The binder covers a surface of a DUF433 domain-containing protein from a Poribacteria bacterium, where helices rich in acidic residues adjoin loops bearing basic and hydrophobic side chains. The binder is an antibody Fv.

Target sequence: MKKSMNKVNKMPKRTYKRVNLGKYIVADPYICHGKPTFKGTRKMVHCLIEAFESGFSIDELVDEAELPRAAIVEAIELAAKAVKKYYSVPYPKPKPIEEVIKEEAASSGGVTAGDKG

Starting design: VH: DVQLQESGPSLVKPSQTLSLTCSVTGDSTEYDEWSWIRKFPGNRLEYMGYVSYSGSTGYNPSLKSRISITRDTSKNQYYLDLNSVTTEDTATYYCANLREFYWGQGTLVTVSA VL: DIVLTQSPATLSVTPGNSVSLSCRASQSVDNELHWYQQKSHESPRLLIKYALVRDSGIPSRFRGRGRGTRFRLSINSVETEDFGMYFCQQGLTEPVTFGGGTKLEIK

The two are predicted to dock like this:
Amino acid sequence: MKKSMNKVNKMPKRTYKRVNLGKYIVADPYICHGKPTFKGTRKMVHCLIEAFESGFSIDELVDEAELPRAAIVEAIELAAKAVKKYYSVPYPKPKPIEEVIKEEAASSGGVTAGDKG
Amino acid sequence: DVQLQESGPSLVKPSQTLSLTCSVTGDSTEYDEWSWIRKFPGNRLEYMGYVSYSGSTGYNPSLKSRISITRDTSKNQYYLDLNSVTTEDTATYYCANLREFYWGQGTLVTVSA
Amino acid sequence: DIVLTQSPATLSVTPGNSVSLSCRASQSVDNELHWYQQKSHESPRLLIKYALVRDSGIPSRFRGRGRGTRFRLSINSVETEDFGMYFCQQGLTEPVTFGGGTKLEIK
């Protein structure tokens, strides 16, 4: 009786799992509330990305943030992937080449040949 | 857009308990840590303490055992109780999340007979 | 407790000139040092987080530098809207502590 109900009521609890995001970057639920950080630090990746907007170069960040250059490059790569993954919008597919050729042949030179939508 | 809003009495008599509410919108008090800070006349800021997502608390030792911070996740609120107040507890009280840097507008509480 | 010592206590400046505010911690706070501006009757406004990073919407004339125990906030070409109180805050070691503030006032 109780055990079968417990199976339904005890569906696998969500566990807080550390996620490895690269050689230098981790998202650990017990560090900075799960925000991505550089391994072995509490330095958040998004704050480092924002430092570029604040006027810091990569070389300055190597020194000021005490991070390997490769870690900073990995952060930039991770940010670029996130932008592509989360902010791309649907797009119209190009017309098949056969349709483009057929439409140009039907228009056959003259005044209206270049009027395509 | 997270908003924090303090509410409670603006005048409290000495020896009473100062009780304030922080109402949170746009985020859940079931997660993260939620703090109280006060600013005294003369512009000195004092961190008072926090309540965490697990219900754990951490208090500034300067307040000893006079302080209690609690939460009600069903109302998305957290609370400050400061016991046995004196005129030295007159201050503007802020609720804040110091990890995300959200601050309430602050509420002035005067302790006076 | 980590003591944050801000200097100078008061800084008088003519608009257009540049200033530098100091915050010194009694022990290392790594990069967990934040700068706030507070004008009369307003909530603290975050300027710089994690020693270096301007918060969104903060003018580029504000710049933070430092790590460990010594930090500076620079304001290039001070504008009239910049007058008010400035506080540093450390978040590494509980209890969280604030500096005593620097008052930036018109000369």
């Amino acid at each position: 009786m109780k055990k079968s109900m417990n199976k339904v009521n005890k569906m696998p609890k969500r566990t807080y799992k550390r996620v490895n995001l690269g050689k230098y970057i981790v998202a650990d639920p017990y560090i900075c509330h799960g925000k991505p950080t550089f391994k072995g630090t509490r330095k958040m990746v998004h704050c480092l990305i924002e430092a570029f907007e604040s006027g810091f170069s990569i070389d300055e960040l190597v020194d000021e943030a005490e991070l390997p250059r490769a870690a900073i490059v990995e952060a930039i790569e991770l940010a670029a992937k996130a932008v592509k993954k989360y902010y791309s919008v649907p797009y119209p597919k190009p017309k098949p080449i056969e349709e483009v050729i057929k439409e140009e042949a039907a228009s056959s030179g003259g005044v209206t040949a270049g009027d395509k939508g | 857009d997270v908003q924090l809003q303090e509410s409670g009495p603006s005048l409290v008599k000495p020896s009473q308990t100062l009780s304030l509410t922080c109402s949170v919108t746009g985020d859940s008090t079931e997660y993260d840590e939620w703090s109280w800070i006060r600013k005294f006349p003369g512009n000195r800021l004092e961190y008072m303490g926090y309540v965490s997502y697990s219900g754990s608390t951490g208090y500034n030792p300067s307040l000893k055992s006079r302080i209690s911070i609690t939460r009600d996740t069903s109302k998305n609120q957290y609370y400050l109780d400061l016991n046995s107040v004196t005129t030295e507890d007159t201050a503007t009280y802020y609720c804040a999340n110091l990890r995300e840097f959200y601050w309430g507008q602050g509420t002035l509480v005067t302790v006076s007979a | 407790d980590i003591v944050l010592t801000q200097s100078p206590a008061t800084l008088s400046v003519t608009p257009g000139n540049s200033v530098s505010l100091s915050c010194r911690a009694s022990q290392s706070v790594d990069n967990e040092l934040h700068w706030y501006q507070q004008k009369s009757h307003e909530s603290p406004r975050l300027l710089i987080k994690y020693a270096l990073v301007r918060d969104s919407g903060i003018p580029s004339r504000f710049r933070g530098r430092g790590r460990g125990t010594r930090f500076r906030l620079s304001i290039n070409s001070v504008e009239t809207e910049d007058f008010g109180m400035y506080f540093c805050q450390q978040g590494l070691t509980e209890p969280v502590t604030f500096g005593g503030g620097t008052k930036l006032e018109i000369k």

Binder residues carry H: (heavy) or L: (light), target residues have no prefix, and numbering is sequential along each chain. Initially, CDR-L2 lies across M44, C47, A51 and F56, CDR-L1 meets R42, and the heavy chain reaches H33 and K35. All structures and effects on binding are a model's predictions, presumably reasonable but not measured.

In the first trial, L:E32D/L:R54T appears to impair predicted binding severely. Originally, L:E32 forms a salt bridge with R42, and L:R54 hydrogen-bonds to the backbone of E53 and S54. The variant cannot be placed reliably. Both replacements are shorter and may fall short of these partners, though their effects cannot be separated.

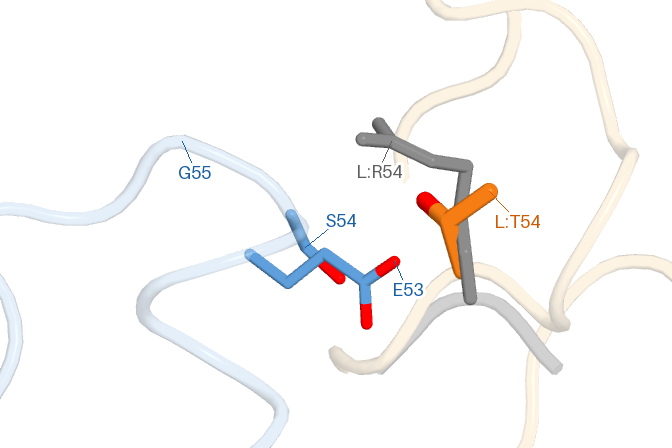
L:R54T beside E53, S54 and G55, with the old side chain gray, the new one orange and target residues blue. The close-ups each come from a single predicted structure, whose polar contacts are dashed; the text goes by what most predictions agree on, which may be fewer bonds.

The H:E100W/L:Y50I change seems to hurt modelled binding greatly. It removes the carboxylate that pairs with K35 and the aromatic ring resting on M44 and C47. No dependable arrangement emerges, and either loss could be responsible.

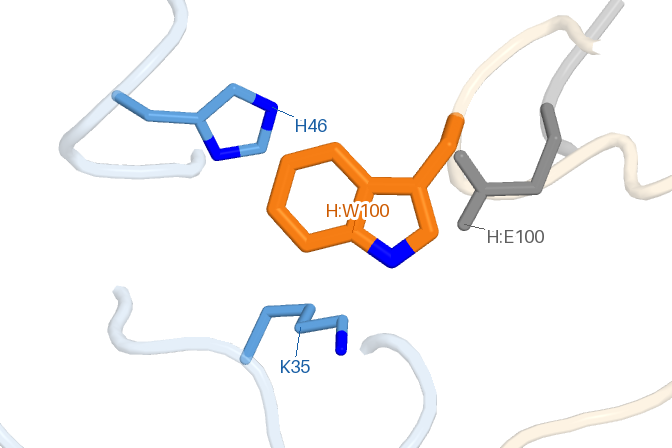
H:E100W with target residues K35 and H46.

With H:R99N/L:N31Q, predicted affinity increases. In CDR-H3, asparagine keeps a hydrogen bond to H33, packs against M1 instead of H33, and removes a positive charge near R42. In CDR-L1, where L:N31 only grazes K43, the longer glutamine hydrogen-bonds to K43 and the E64 backbone. The binder also shifts. Reduced repulsion and longer reach may both contribute, and both substitutions are carried forward.

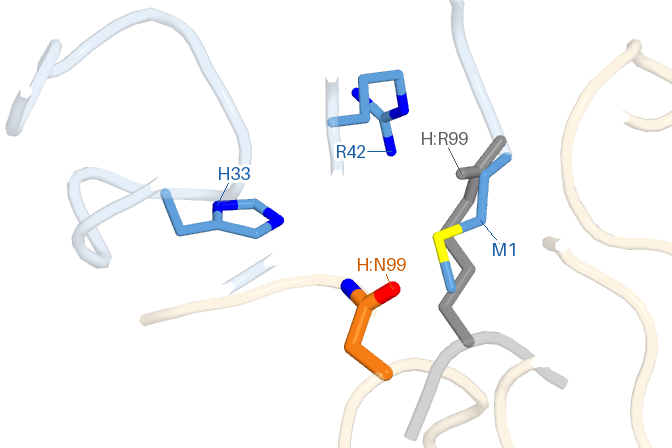
H:R99N with M1, H33 and R42.

Given H:L98Q/L:Y50T, the model expects much weaker binding than for the best design so far, and offers no trustworthy placement. H:L98 only brushes M1, whereas L:Y50 covers M44 and C47. Shrinking the ring to threonine is the likelier cause, though this trial does not isolate it.

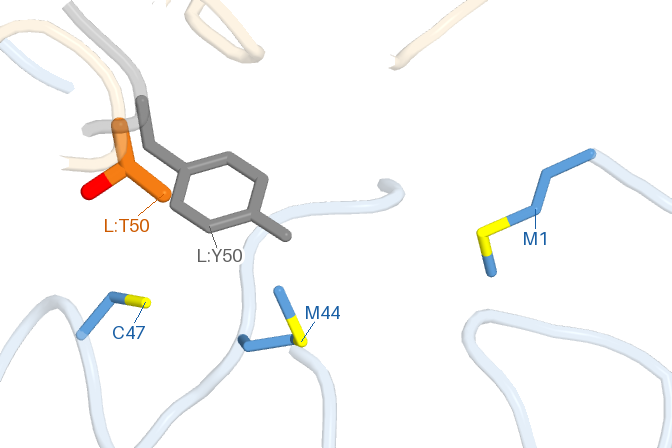
L:Y50T with M1, M44 and C47.

With L:Y50R/L:L52Y, the modelled complex seems far more loosely bound, and its geometry is uncertain. Arginine brings charge to the nonpolar M44 and C47 patch, while tyrosine may crowd the site where leucine fits against F56 and E64.

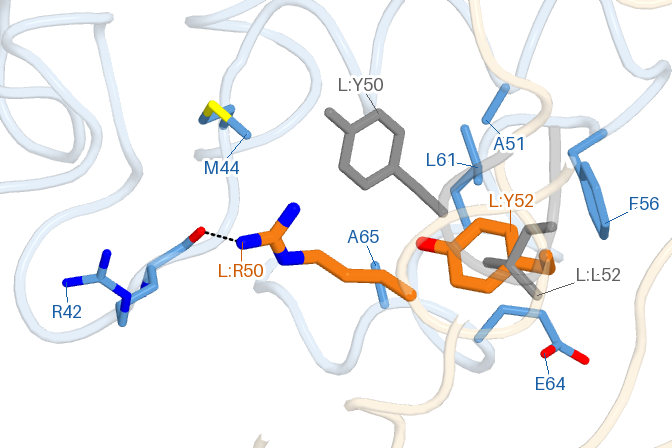
L:Y50R/L:L52Y amid R42, M44, F56, L61 and E64.

The predicted change in binding for L:Y50H/L:T93A is a decrease. Histidine still lies against M44 and C47, and the shifted binder gains a salt bridge from L:D30 to K43 and packing from L:V53 to C47. Neither residue at L:93 has a lasting target contact, so the smaller, more polar ring is the more plausible cause.

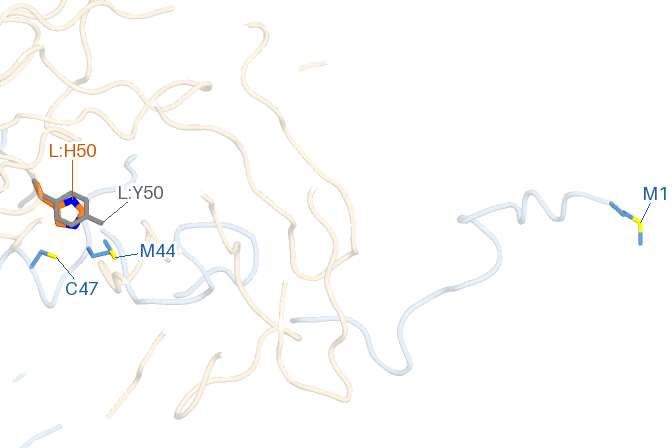
L:Y50H with M1, M44 and C47.

L:L52I alone appears to impair predicted binding. Isoleucine keeps the contact with F56 but loses that with E64, and a new salt bridge between L:D30 and K43 does not compensate. Since the two side chains are isomers, this CDR-L2 site probably depends on shape as well as hydrophobicity.

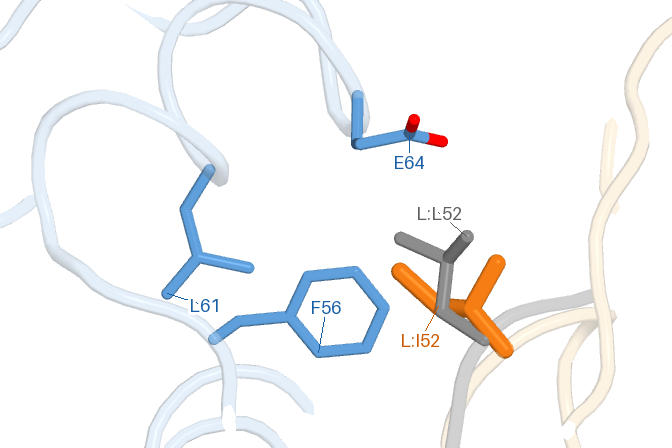
L:L52I with target residues F56, L61 and E64.

The L:G91N/L:E94D change seems to do little to computed binding. In CDR-L3, glycine skims M1 and glutamate has no stable partner. Afterwards, asparagine hydrogen-bonds to K3 and aspartate rests against M1. Contacts with the possibly flexible N-terminus may be worth little, and the pair is not retained.

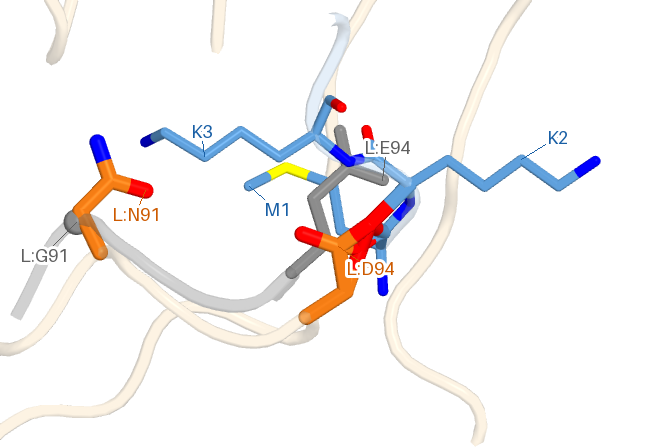
L:G91N/L:E94D with M1, K2 and K3.

After L:V53P/L:G91Y, predicted affinity stays about level. Proline preserves valine's packing against E50 and A51 and adds C47, while tyrosine finds no consistent partner. As the binder moves, H:N99 packs against H33 and L:R54 forms a salt bridge with E53. A compact nonpolar residue seems sufficient at L:53, but neither substitution is kept.

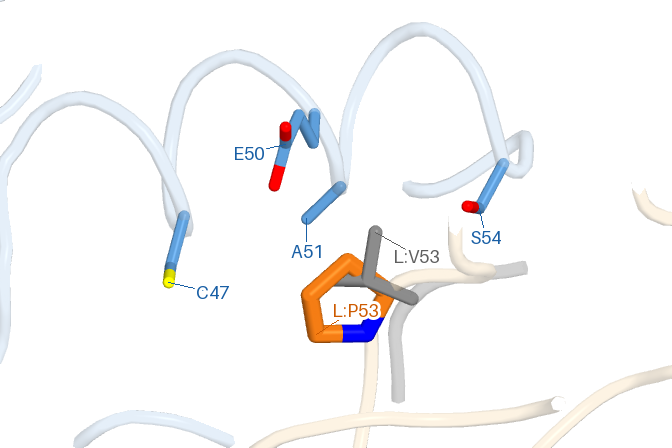
L:V53P with C47, E50, A51 and S54.

Given L:G91S, the model expects essentially unaltered binding. The binder shifts, and serine lacks even glycine's marginal contact with M1. Together with the asparagine and tyrosine variants, this suggests a tolerant position. Glycine stays.

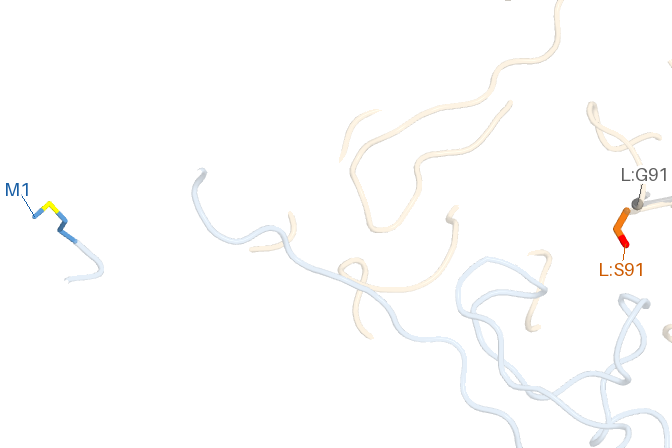
L:G91S with M1.

With H:Y53T, the modelled complex seems about as tightly bound. The CDR-H2 tyrosine only grazes M11, so little is lost when threonine makes no lasting contact. The repositioned binder gains salt bridges from L:D30 to K43 and from L:R65 to E60 without net benefit, and tyrosine remains.

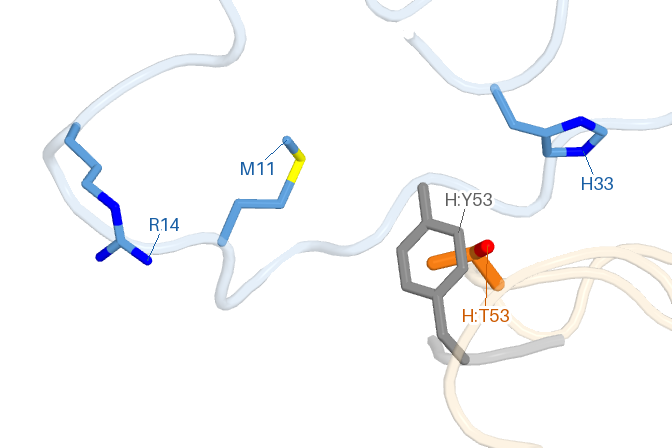
H:Y53T with M11, R14 and H33.

The predicted change in binding for L:Y50R alone is a large decrease, with no reliable bound arrangement. This substitution is therefore damaging even without L:L52Y. A flexible, charged side chain is probably a poor replacement for a flat ring over M44 and C47, especially beside a basic loop.

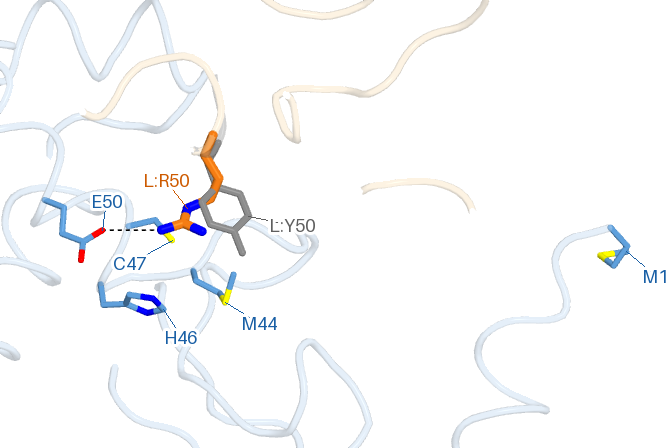
L:Y50R with M1, M44, H46, C47 and E50.

L:Q31F/L:L92Y appears to impair predicted binding. Phenylalanine leans on K43 but cannot reproduce glutamine's hydrogen bonds to K43 and the E64 backbone. At L:92, faint contacts with K3 and R42 give way to faint ones with M1 and K2. The lost hydrogen bonds plausibly outweigh new packing of H:D32 and H:N99 against H33.

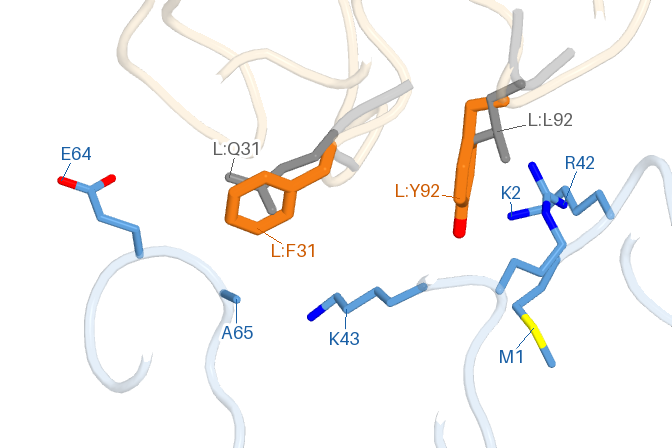
L:Q31F/L:L92Y with M1, K2, R42, K43 and E64.

The L:Y50W/L:L52I change seems to hurt computed binding badly. The original residues cover M44, C47, F56 and E64, whereas the variant has no credible placement. The loss exceeds that from L:L52I alone, suggesting that tryptophan, although aromatic, fits poorly here.

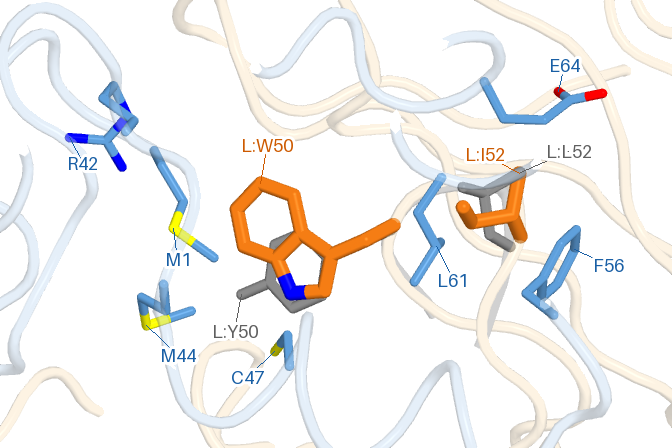
L:Y50W/L:L52I laid onto the earlier design's pose, with M44, C47, F56 and E64.

With L:L92W, predicted affinity increases. Leucine scarcely reaches K3 and R42, whereas tryptophan packs against R42 and hydrogen-bonds to it through the binder's backbone. A broad indole ring suits an arginine neighbour, which probably explains the gain. L:D30 also pairs with K43, although that bridge appears in variants that do not improve. L:L92W joins the best design so far.

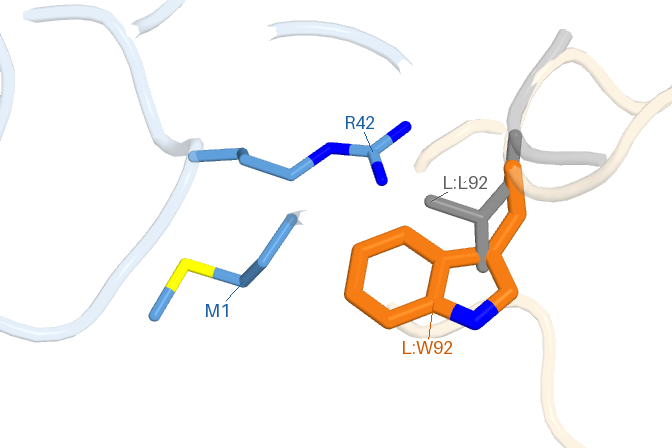
L:L92W with M1 and R42.

Given H:Y53E/H:S54V, the model expects roughly unchanged binding. In the best design so far, H:Y53 now packs against K7 and hydrogen-bonds to the K7 and V8 backbone, while H:S54 rests on K10. Glutamate merely brushes H33, and valine has no steady partner. The lost contacts do not explain the neutral outcome, unless they contribute little. The pair is not adopted.

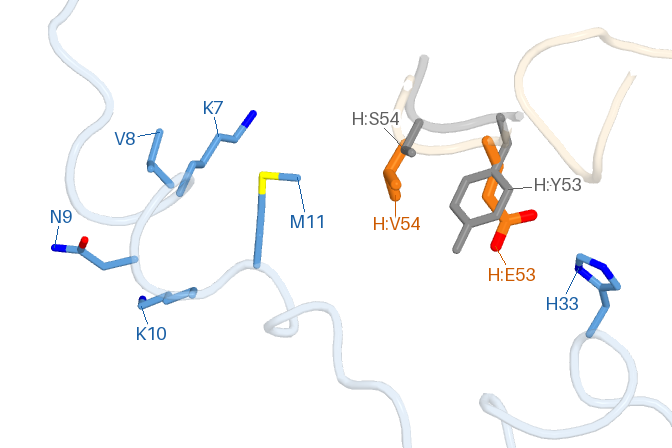
H:Y53E/H:S54V with K7, V8, K10 and H33.

With L:E32V/L:V53F, the modelled complex seems much more loosely bound and has no well-defined geometry. Valine cannot form glutamate's salt bridge with R42, and phenylalanine may be too bulky for the helix face at E50 and A51.

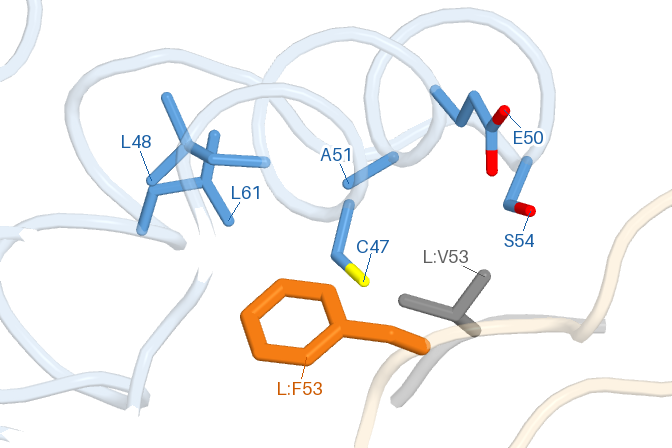
L:V53F with C47, E50, A51 and S54.

The predicted change in binding for L:E32L is a decrease. The salt bridge to R42 becomes a glancing contact, supporting a preference for negative charge here. The loss is milder than with L:E32D/L:R54T or L:E32V/L:V53F, hinting that the accompanying substitutions add damage, although the replacements at L:32 also differ.

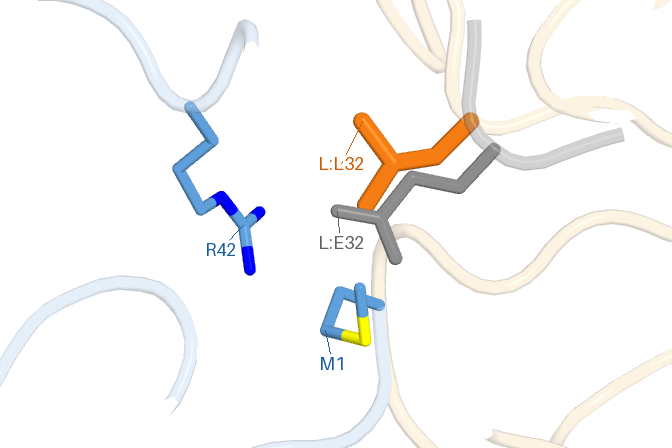
L:E32L with M1 and R42.

The best design overall is H:R99N/L:N31Q/L:L92W. It is predicted to bind far better than the starting design, with moderate confidence in its interface.

Final design: VH: DVQLQESGPSLVKPSQTLSLTCSVTGDSTEYDEWSWIRKFPGNRLEYMGYVSYSGSTGYNPSLKSRISITRDTSKNQYYLDLNSVTTEDTATYYCANLNEFYWGQGTLVTVSA VL: DIVLTQSPATLSVTPGNSVSLSCRASQSVDQELHWYQQKSHESPRLLIKYALVRDSGIPSRFRGRGRGTRFRLSINSVETEDFGMYFCQQGWTEPVTFGGGTKLEIK

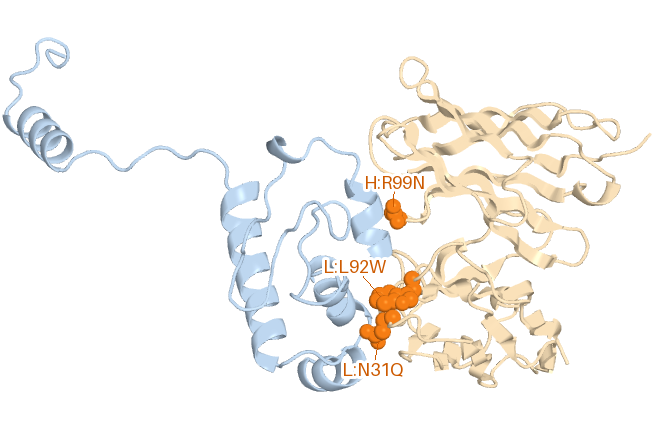
The whole final complex, with the target pale blue, the binder pale orange and side chains that differ from the start as orange spheres.

The predictions favor an interface carried mainly by the light chain. In CDR-L2, they favor tyrosine at L:50 over M44 and C47, leucine at L:52 against F56 and E64, a compact nonpolar residue at L:53, and probably arginine at L:54. Around R42 and K43, they favor glutamate at L:32, tryptophan at L:92, and glutamine at L:31 together with a neutral asparagine at H:99. Complementary charges surround this core, with H:E100 facing K35, L:D30 facing K43, and L:K49, L:R65 and L:R67 facing E50, E64 and E66, though none is tested alone.

The predictions argue against replacing L:Y50, altering the branching at L:52, or putting hydrophobic residues at L:32 and probably L:31. Bulk at L:53 is also suspect. The substitutions tried at L:91, L:94, H:53 and H:54 are tolerated but offer no expected gain.